Nanobody recognition of the UPF0102 protein SULAZ_0402

The nanobody covered a patch of the UPF0102 protein SULAZ_0402 where beta strands lay beside a helix and the loop following it. Leucines and aromatic rings shared this surface with polar and basic side chains. All structures and binding outcomes described here were predicted by computation, and none was measured in an experiment.

Target sequence: MNKREKGKKNEDLAVEFLKSKGYNILQRNFYTRSGEIDIVALKDDTVVFVEVRSLSKCYFGLPQESINKTKIKKIVKAAQQFLYKYNLTGKNVRFDVVAIFQDSITHIENAFTLDYL

Starting nanobody: QVQLVESGGGSVQAGGSLRLSCAASGNTISTYDTGWFRQAPGKEREGVAALDADDGSTYYADSVKGRFTVSLDNAKNTVYLQMNSLKPEDTALYYCAAKPPFKFVDIFSAATYLYWGQGTQVTVSA

In silico complex, binder last:
């Protein structure tokens, strides 16, 4: 399985996991000039921006702690553009991580906040 | 944000017609996908008709195709549901709803609709 197929497989796994937990997928691979969002979902009237991570080793710590601040800022900027595009700036917003290690899924809700703006 | 108010419900005999109105305020309704949903007693809410904001396409549940027509009046910021050849099984509380035109979302997915009216009752007697 090449890198492109593995990345798509992990994103597909994340999507199916989120659907099984009652999330409604609004968008995949939302790209902007400033950054990108892997998955945008809706849960209980909250817009959830999801970063999918493929891990090469088992972690004892929190997977979101390995995402650098520059990447977080890009995610937040892209999220703001999504919210503006769809007139959602008044909605509750959440940033999640879905980490995948050897097809094992860890879902971290509220992995980071808009404080990184 | 958009506020939606339905009107035009009422009682009619089978074979009759009604036109429901969904007046929008707070924003321009034509920038949203709009949908009509209904819920009969003891049943799940179901999508009936919808209008796609991006291209103006209309969608209908199989049970109402050829009898119901959804339309938009931009000048009045109002969406209509024309209901013809009504049957007793059309009896339900009818809701107007709106959502951003999210890509890759089924237009009848009620969970993705963010703005809802309070509903208007339609009763069709035999």

Numbering ran sequentially along each chain, without an antibody scheme. The starting interface centred on CDR3, the nanobody's third binding loop. Its P100 lay against target Y86, and its F102 among target L26, F82, Y86 and L88. Further along, binder F104, V105 and T112 met target Q27, L26 and N24, respectively, while binder L114 reached target L42 and K91.

The first variant combined F104D and A111G in CDR3 and ranked better than the start. F104 had rested on target Q27, whereas aspartate only grazed target R28. Position 111 stayed marginally in touch with target N24 and L42, and binder T112 lost its packing against N24. An acid may have suited the nearby arginine, but neither mutation could be credited alone. Both were carried forward.

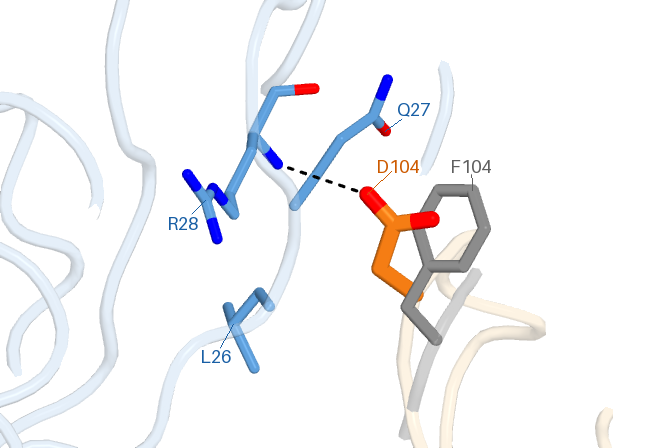
F104D is shown with the old side chain in gray, the new one in orange, and target L26, Q27 and R28 in blue. Dashes in these pictures mark polar contacts in a single prediction; the text follows the consensus of the predictions, so the two can differ.

D104H with L114N brought a large predicted loss against this new best design. No reliable binding arrangement emerged. Binder L114 had nestled against target L42, L88 and K91, a hydrophobic contact that an amide would probably serve poorly, although losing the acid at 104 may also have mattered.

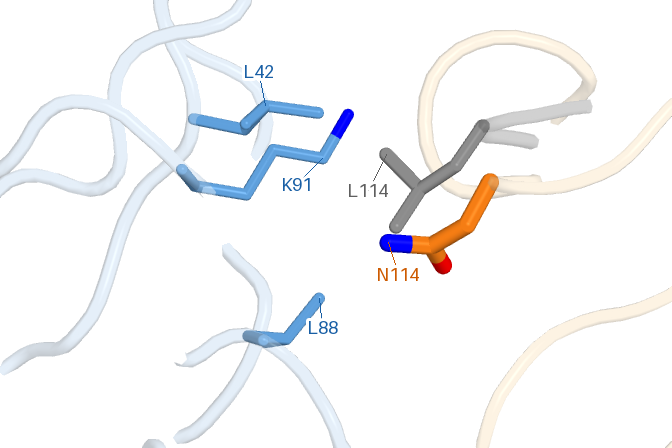
L114N is shown beside target L42, L88 and K91.

With V105A alone, computed binding went up. Valine had leaned on target L26; with alanine, the backbones of binder residues 104 and 105 both hydrogen-bonded to the backbone of L26. Removing a branched side chain apparently let the loop settle along the target strand. V105A joined the best design so far.

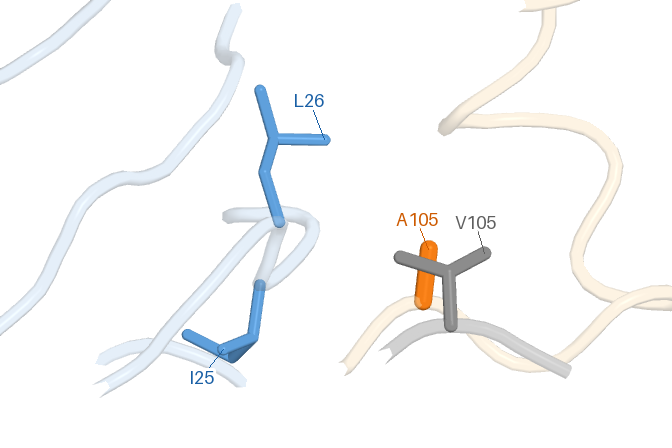
V105A is shown with target I25 and L26.

The variant carrying K103P and A105I was inferior by the score. Proline preserved lysine's packing against target Q27, and binder L114 and Y115 gained contact with target K91. However, I105 traded its backbone bond to target L26 for packing, and binder D104 lost its hold on target L26, Q27 and R28. Renewed bulk at 105 was a plausible cause, though proline could also have constrained the loop.

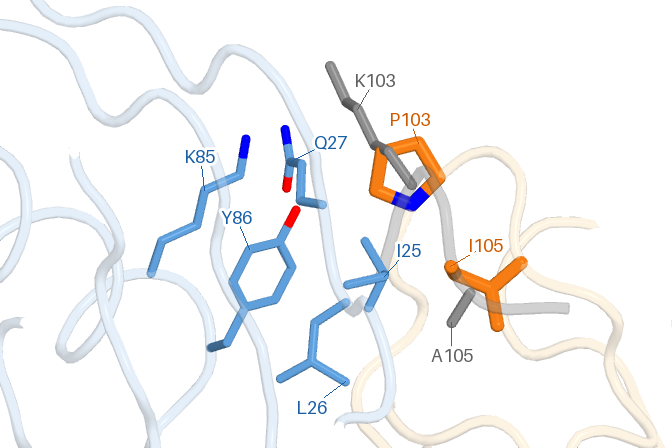
K103P and A105I appear with target I25, L26, Q27, K85 and Y86.

Pairing D104N with S109F gave a predicted loss. Aspartate had hydrogen-bonded to the backbones of target L26 and R28 and lain against Q27, but its neutral counterpart merely brushed R28. Phenylalanine, like serine, hardly reached target N24. A new bond from the binder's K103 backbone to target Q27 evidently did not compensate.

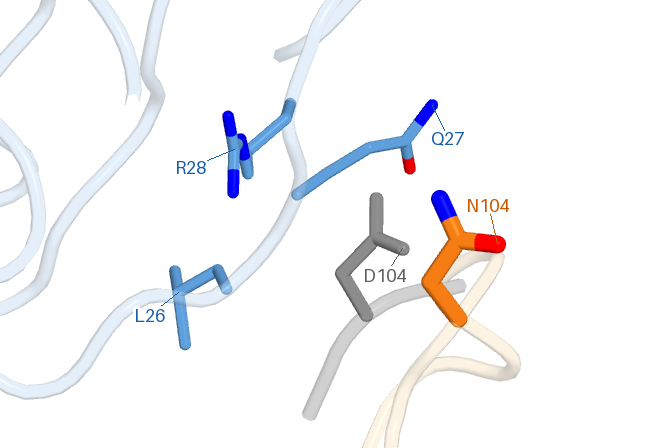
D104N is shown beside target L26, Q27 and R28.

F102L together with Y115F ranked far worse. The complex could not be modelled with confidence. Binder F102 had sat among target L26, F82, Y86 and L88, while Y115 only skimmed target N87. Losing the broad ring from that hydrophobic cluster seemed the likelier cause, although the mutations were not separated.

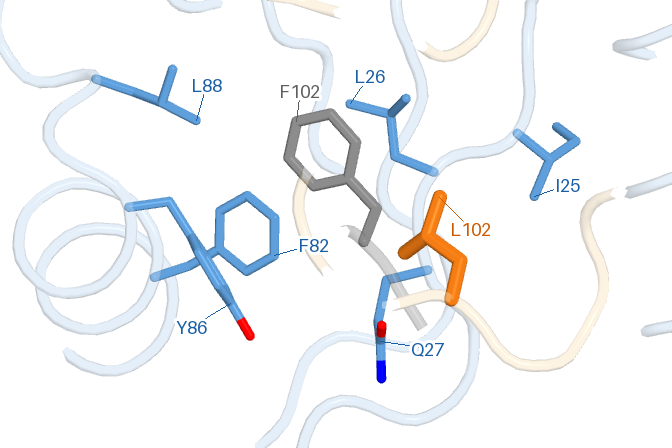
F102L appears among target L26, F82, Y86 and L88.

When G111S and L114A were introduced, computed binding went down sharply. Serine hydrogen-bonded to target N24, as the glycine backbone had, but A114 lost leucine's contact with target L42. Binder S109 gained a bond to target N24, and A105 gained packing against target L26. These additions apparently could not replace the leucine, though glycine's flexibility may also have been missed.

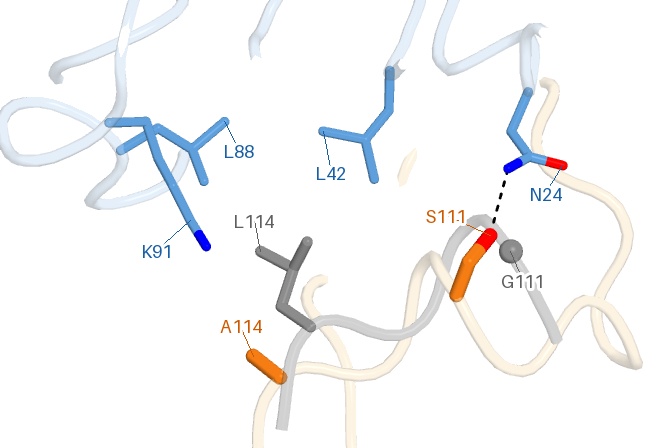
G111S and L114A are shown with target N24, L42, L88 and K91.

D55S in CDR2 and S109N in CDR3 produced a predicted gain. Asparagine turned a glancing contact with target N24 into a hydrogen bond, plausibly because its amide reached farther than serine's hydroxyl. Position 55 had no persistent target contact before or after, but removing its charge may have contributed indirectly. Both mutations entered the best design so far.

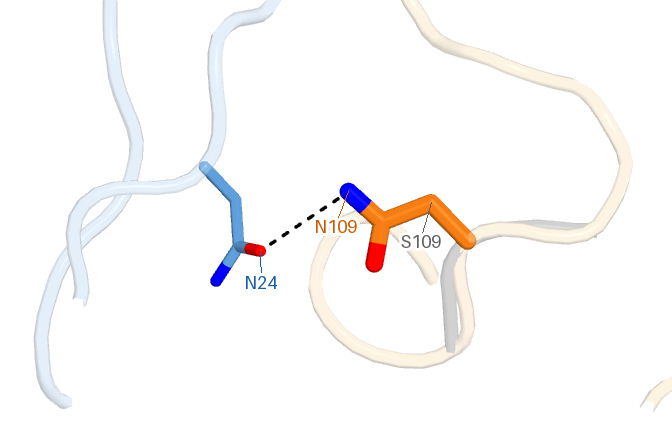
S109N is shown beside target N24.

D104N, this time with T112I, ranked worse. Isoleucine kept threonine's contact with target L26 and added target N24. Meanwhile, position 104 let go of target L26, Q27 and R28, and binder A105 lost its backbone bond to L26. Both variants containing N104 had thus loosened the strand contacts, suggesting that the carboxylate helped maintain them.

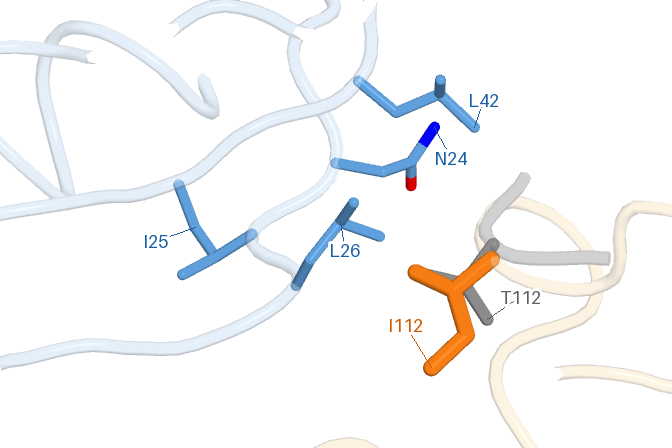
T112I appears with target N24, I25, L26 and L42.

The single mutation K103S was inferior by the score. Lysine's packing against target Q27 gave way to a hydrogen bond, and binder D104 gained packing against target R28. These contacts did not readily explain the loss, although a hydrogen bond that competes with water need not be worth more than packing by a long side chain.

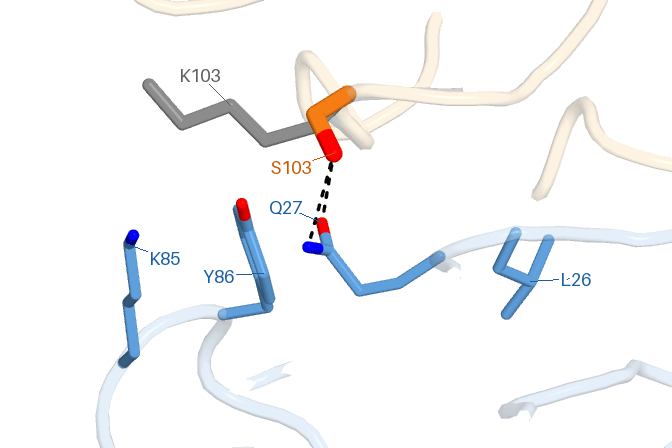
K103S is shown with target L26, Q27, K85 and Y86.

Combining Y32G in CDR1 with F102Y led to a predicted loss. Glycine gave up a faint contact with target N87. Y102 still met target L26, F82 and Y86 but no longer L88. Its hydroxyl may have fitted the hydrophobic cluster poorly, or glycine may have loosened CDR1.

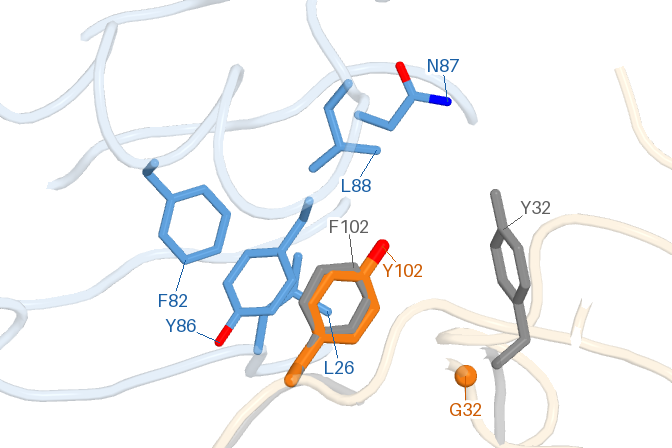
F102Y and Y32G appear with target L26, F82, Y86, N87 and L88.

Computed binding went down with T112A and L114S. Threonine had rested against target L26 and leucine against target L42. Their smaller replacements made only light contacts, A112 with target N24, L26 and L42, and S114 with target L42, D45 and K91. Poorer coverage of the target's leucines was a reasonable explanation.

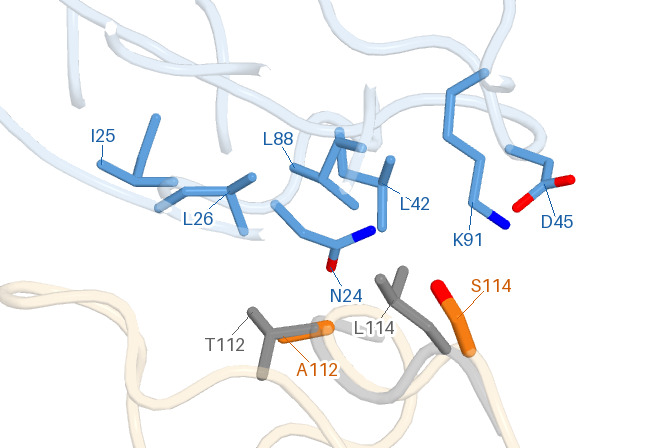
T112A and L114S are shown with target N24, L26, L42, D45 and K91.

T112L on its own ranked worse. The nanobody adopted a different pose, in which the L112 backbone hydrogen-bonded to target Q80, replacing threonine's packing against target L26. Leucine may have been too bulky for the earlier arrangement.

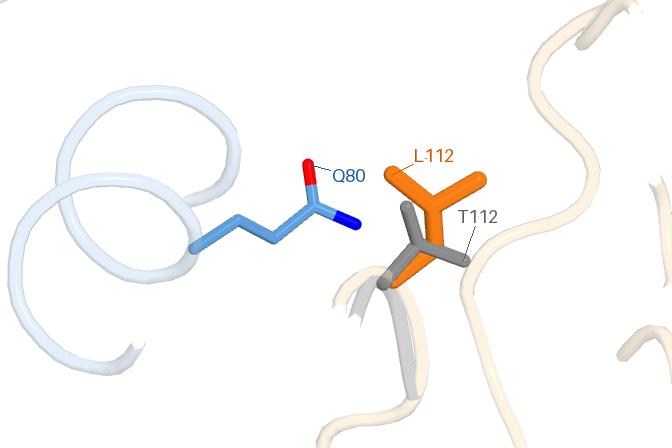
T112L is shown near target Q80, with the old binder superimposed on the new pose.

L114I left computed binding essentially unchanged. Isoleucine maintained the contact with target L42 and also reached target L88, suggesting that this patch accepted either aliphatic shape. The best design so far kept its leucine.

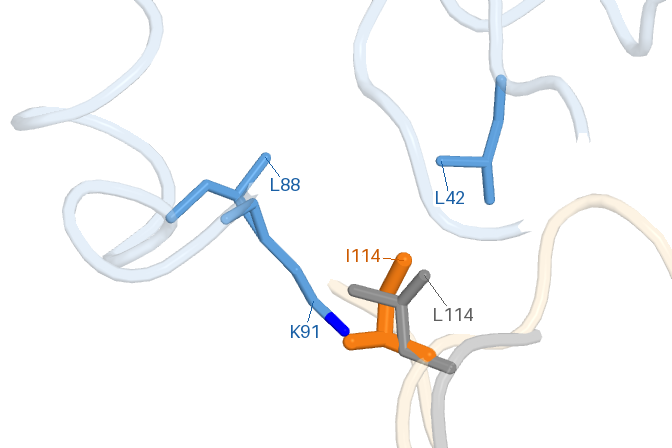
L114I appears beside target L42, L88 and K91.

The variant with Y32S and L114Y was far inferior by the score. Serine lost the slight contact with target N87, yet Y114 extended the packing from target L42 to L88 and K91, and binder T112 gained target N24. The contacts did not account for so large a loss, which could have arisen from either mutation.

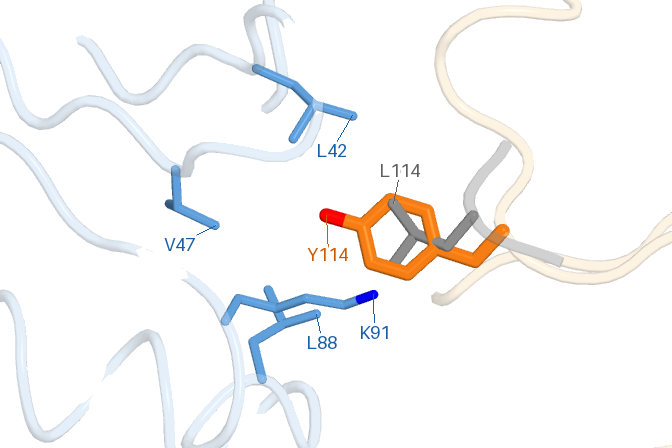
L114Y is shown with target L42, V47, L88 and K91.

P100F with K103N caused a large predicted loss. Proline had lain against target Y86 and lysine against target Q27, and without them no dependable placement was found. Proline's rigid ring may have shaped CDR3, although shortening residue 103 had already been unfavorable on its own.

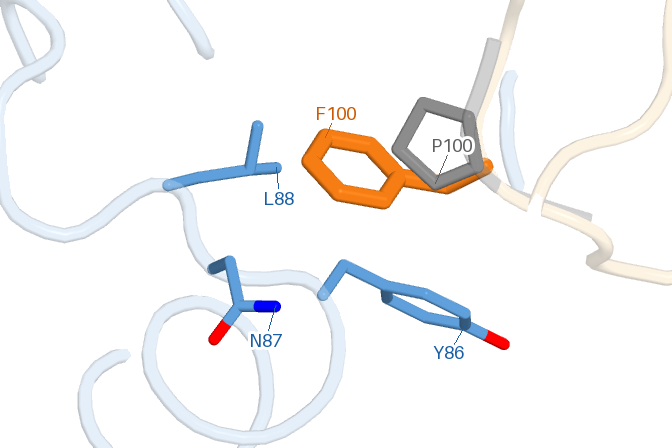
P100F appears near target Y86, N87 and L88, with the variant superimposed on the earlier design's pose.

T31K in CDR1 ranked far worse. Threonine had made no lasting target contact, whereas lysine lay against target D115 in a different pose. Attraction between opposite charges may have encouraged this alternative at the expense of the established interface.

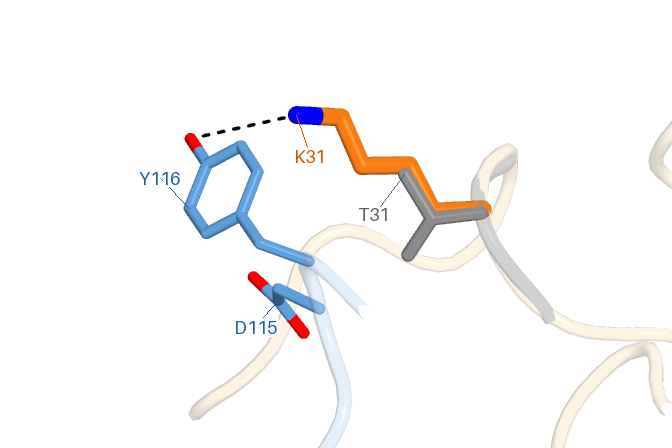
T31K is shown near target D115 and Y116, with the old binder overlaid on the new pose.

With the reversion A105V, computed binding went down. Valine again pressed against target L26 in place of alanine's backbone bond, and binder D104 lost its bonds to target L26 and R28 and its packing against Q27. This mirrored V105A and supported the inference that a small residue at 105 allowed the backbones to pair.

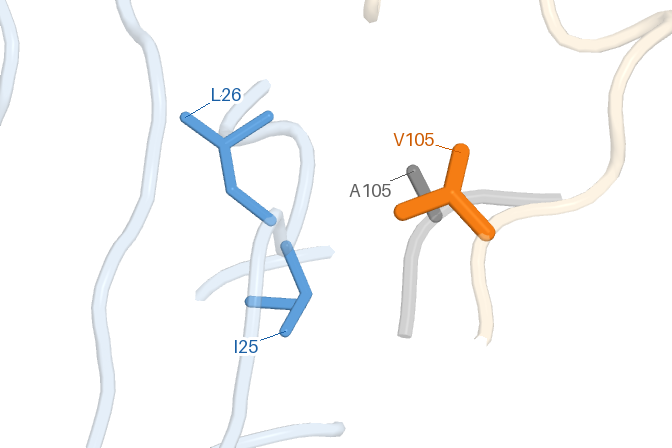
A105V appears beside target I25 and L26.

The best design overall carried D55S, F104D, V105A, S109N and A111G. It ranked far better than the start, and its interface was predicted with confidence.

Final nanobody: QVQLVESGGGSVQAGGSLRLSCAASGNTISTYDTGWFRQAPGKEREGVAALDADSGSTYYADSVKGRFTVSLDNAKNTVYLQMNSLKPEDTALYYCAAKPPFKDADIFNAGTYLYWGQGTQVTVSA

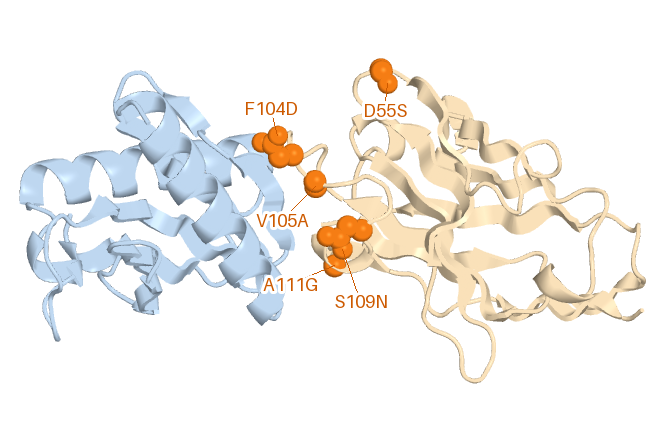
The whole final complex is shown with the target in pale blue, the binder in pale orange, and side chains that differ from the start as orange spheres.

For this target, the predictions favored a CDR3 that combined hydrophobic packing with backbone pairing. At the helix, binder P100 and P101 lay against target Y86, and phenylalanine at 102 joined the cluster of target L26, F82, Y86 and L88. Along the strand, the preferred residues were a long lysine at 103 against target Q27, aspartate at 104 bonding to the backbones of target L26 and R28, and a small alanine at 105. Binder N109 and the G111 backbone bonded to target N24, although neither mutation was tested alone. Threonine at 112 covered target L26, and leucine or isoleucine at 114 covered target L42.

Single mutations argued against valine at 105, serine at 103, leucine at 112 and lysine at 31. Paired mutations, with less certain attribution, argued against replacing binder Y32, P100, F102 or D104, and against small, polar or aromatic residues at 114. Added contacts were no guarantee of a predicted gain, particularly when they came at the cost of pairing with the target's backbone.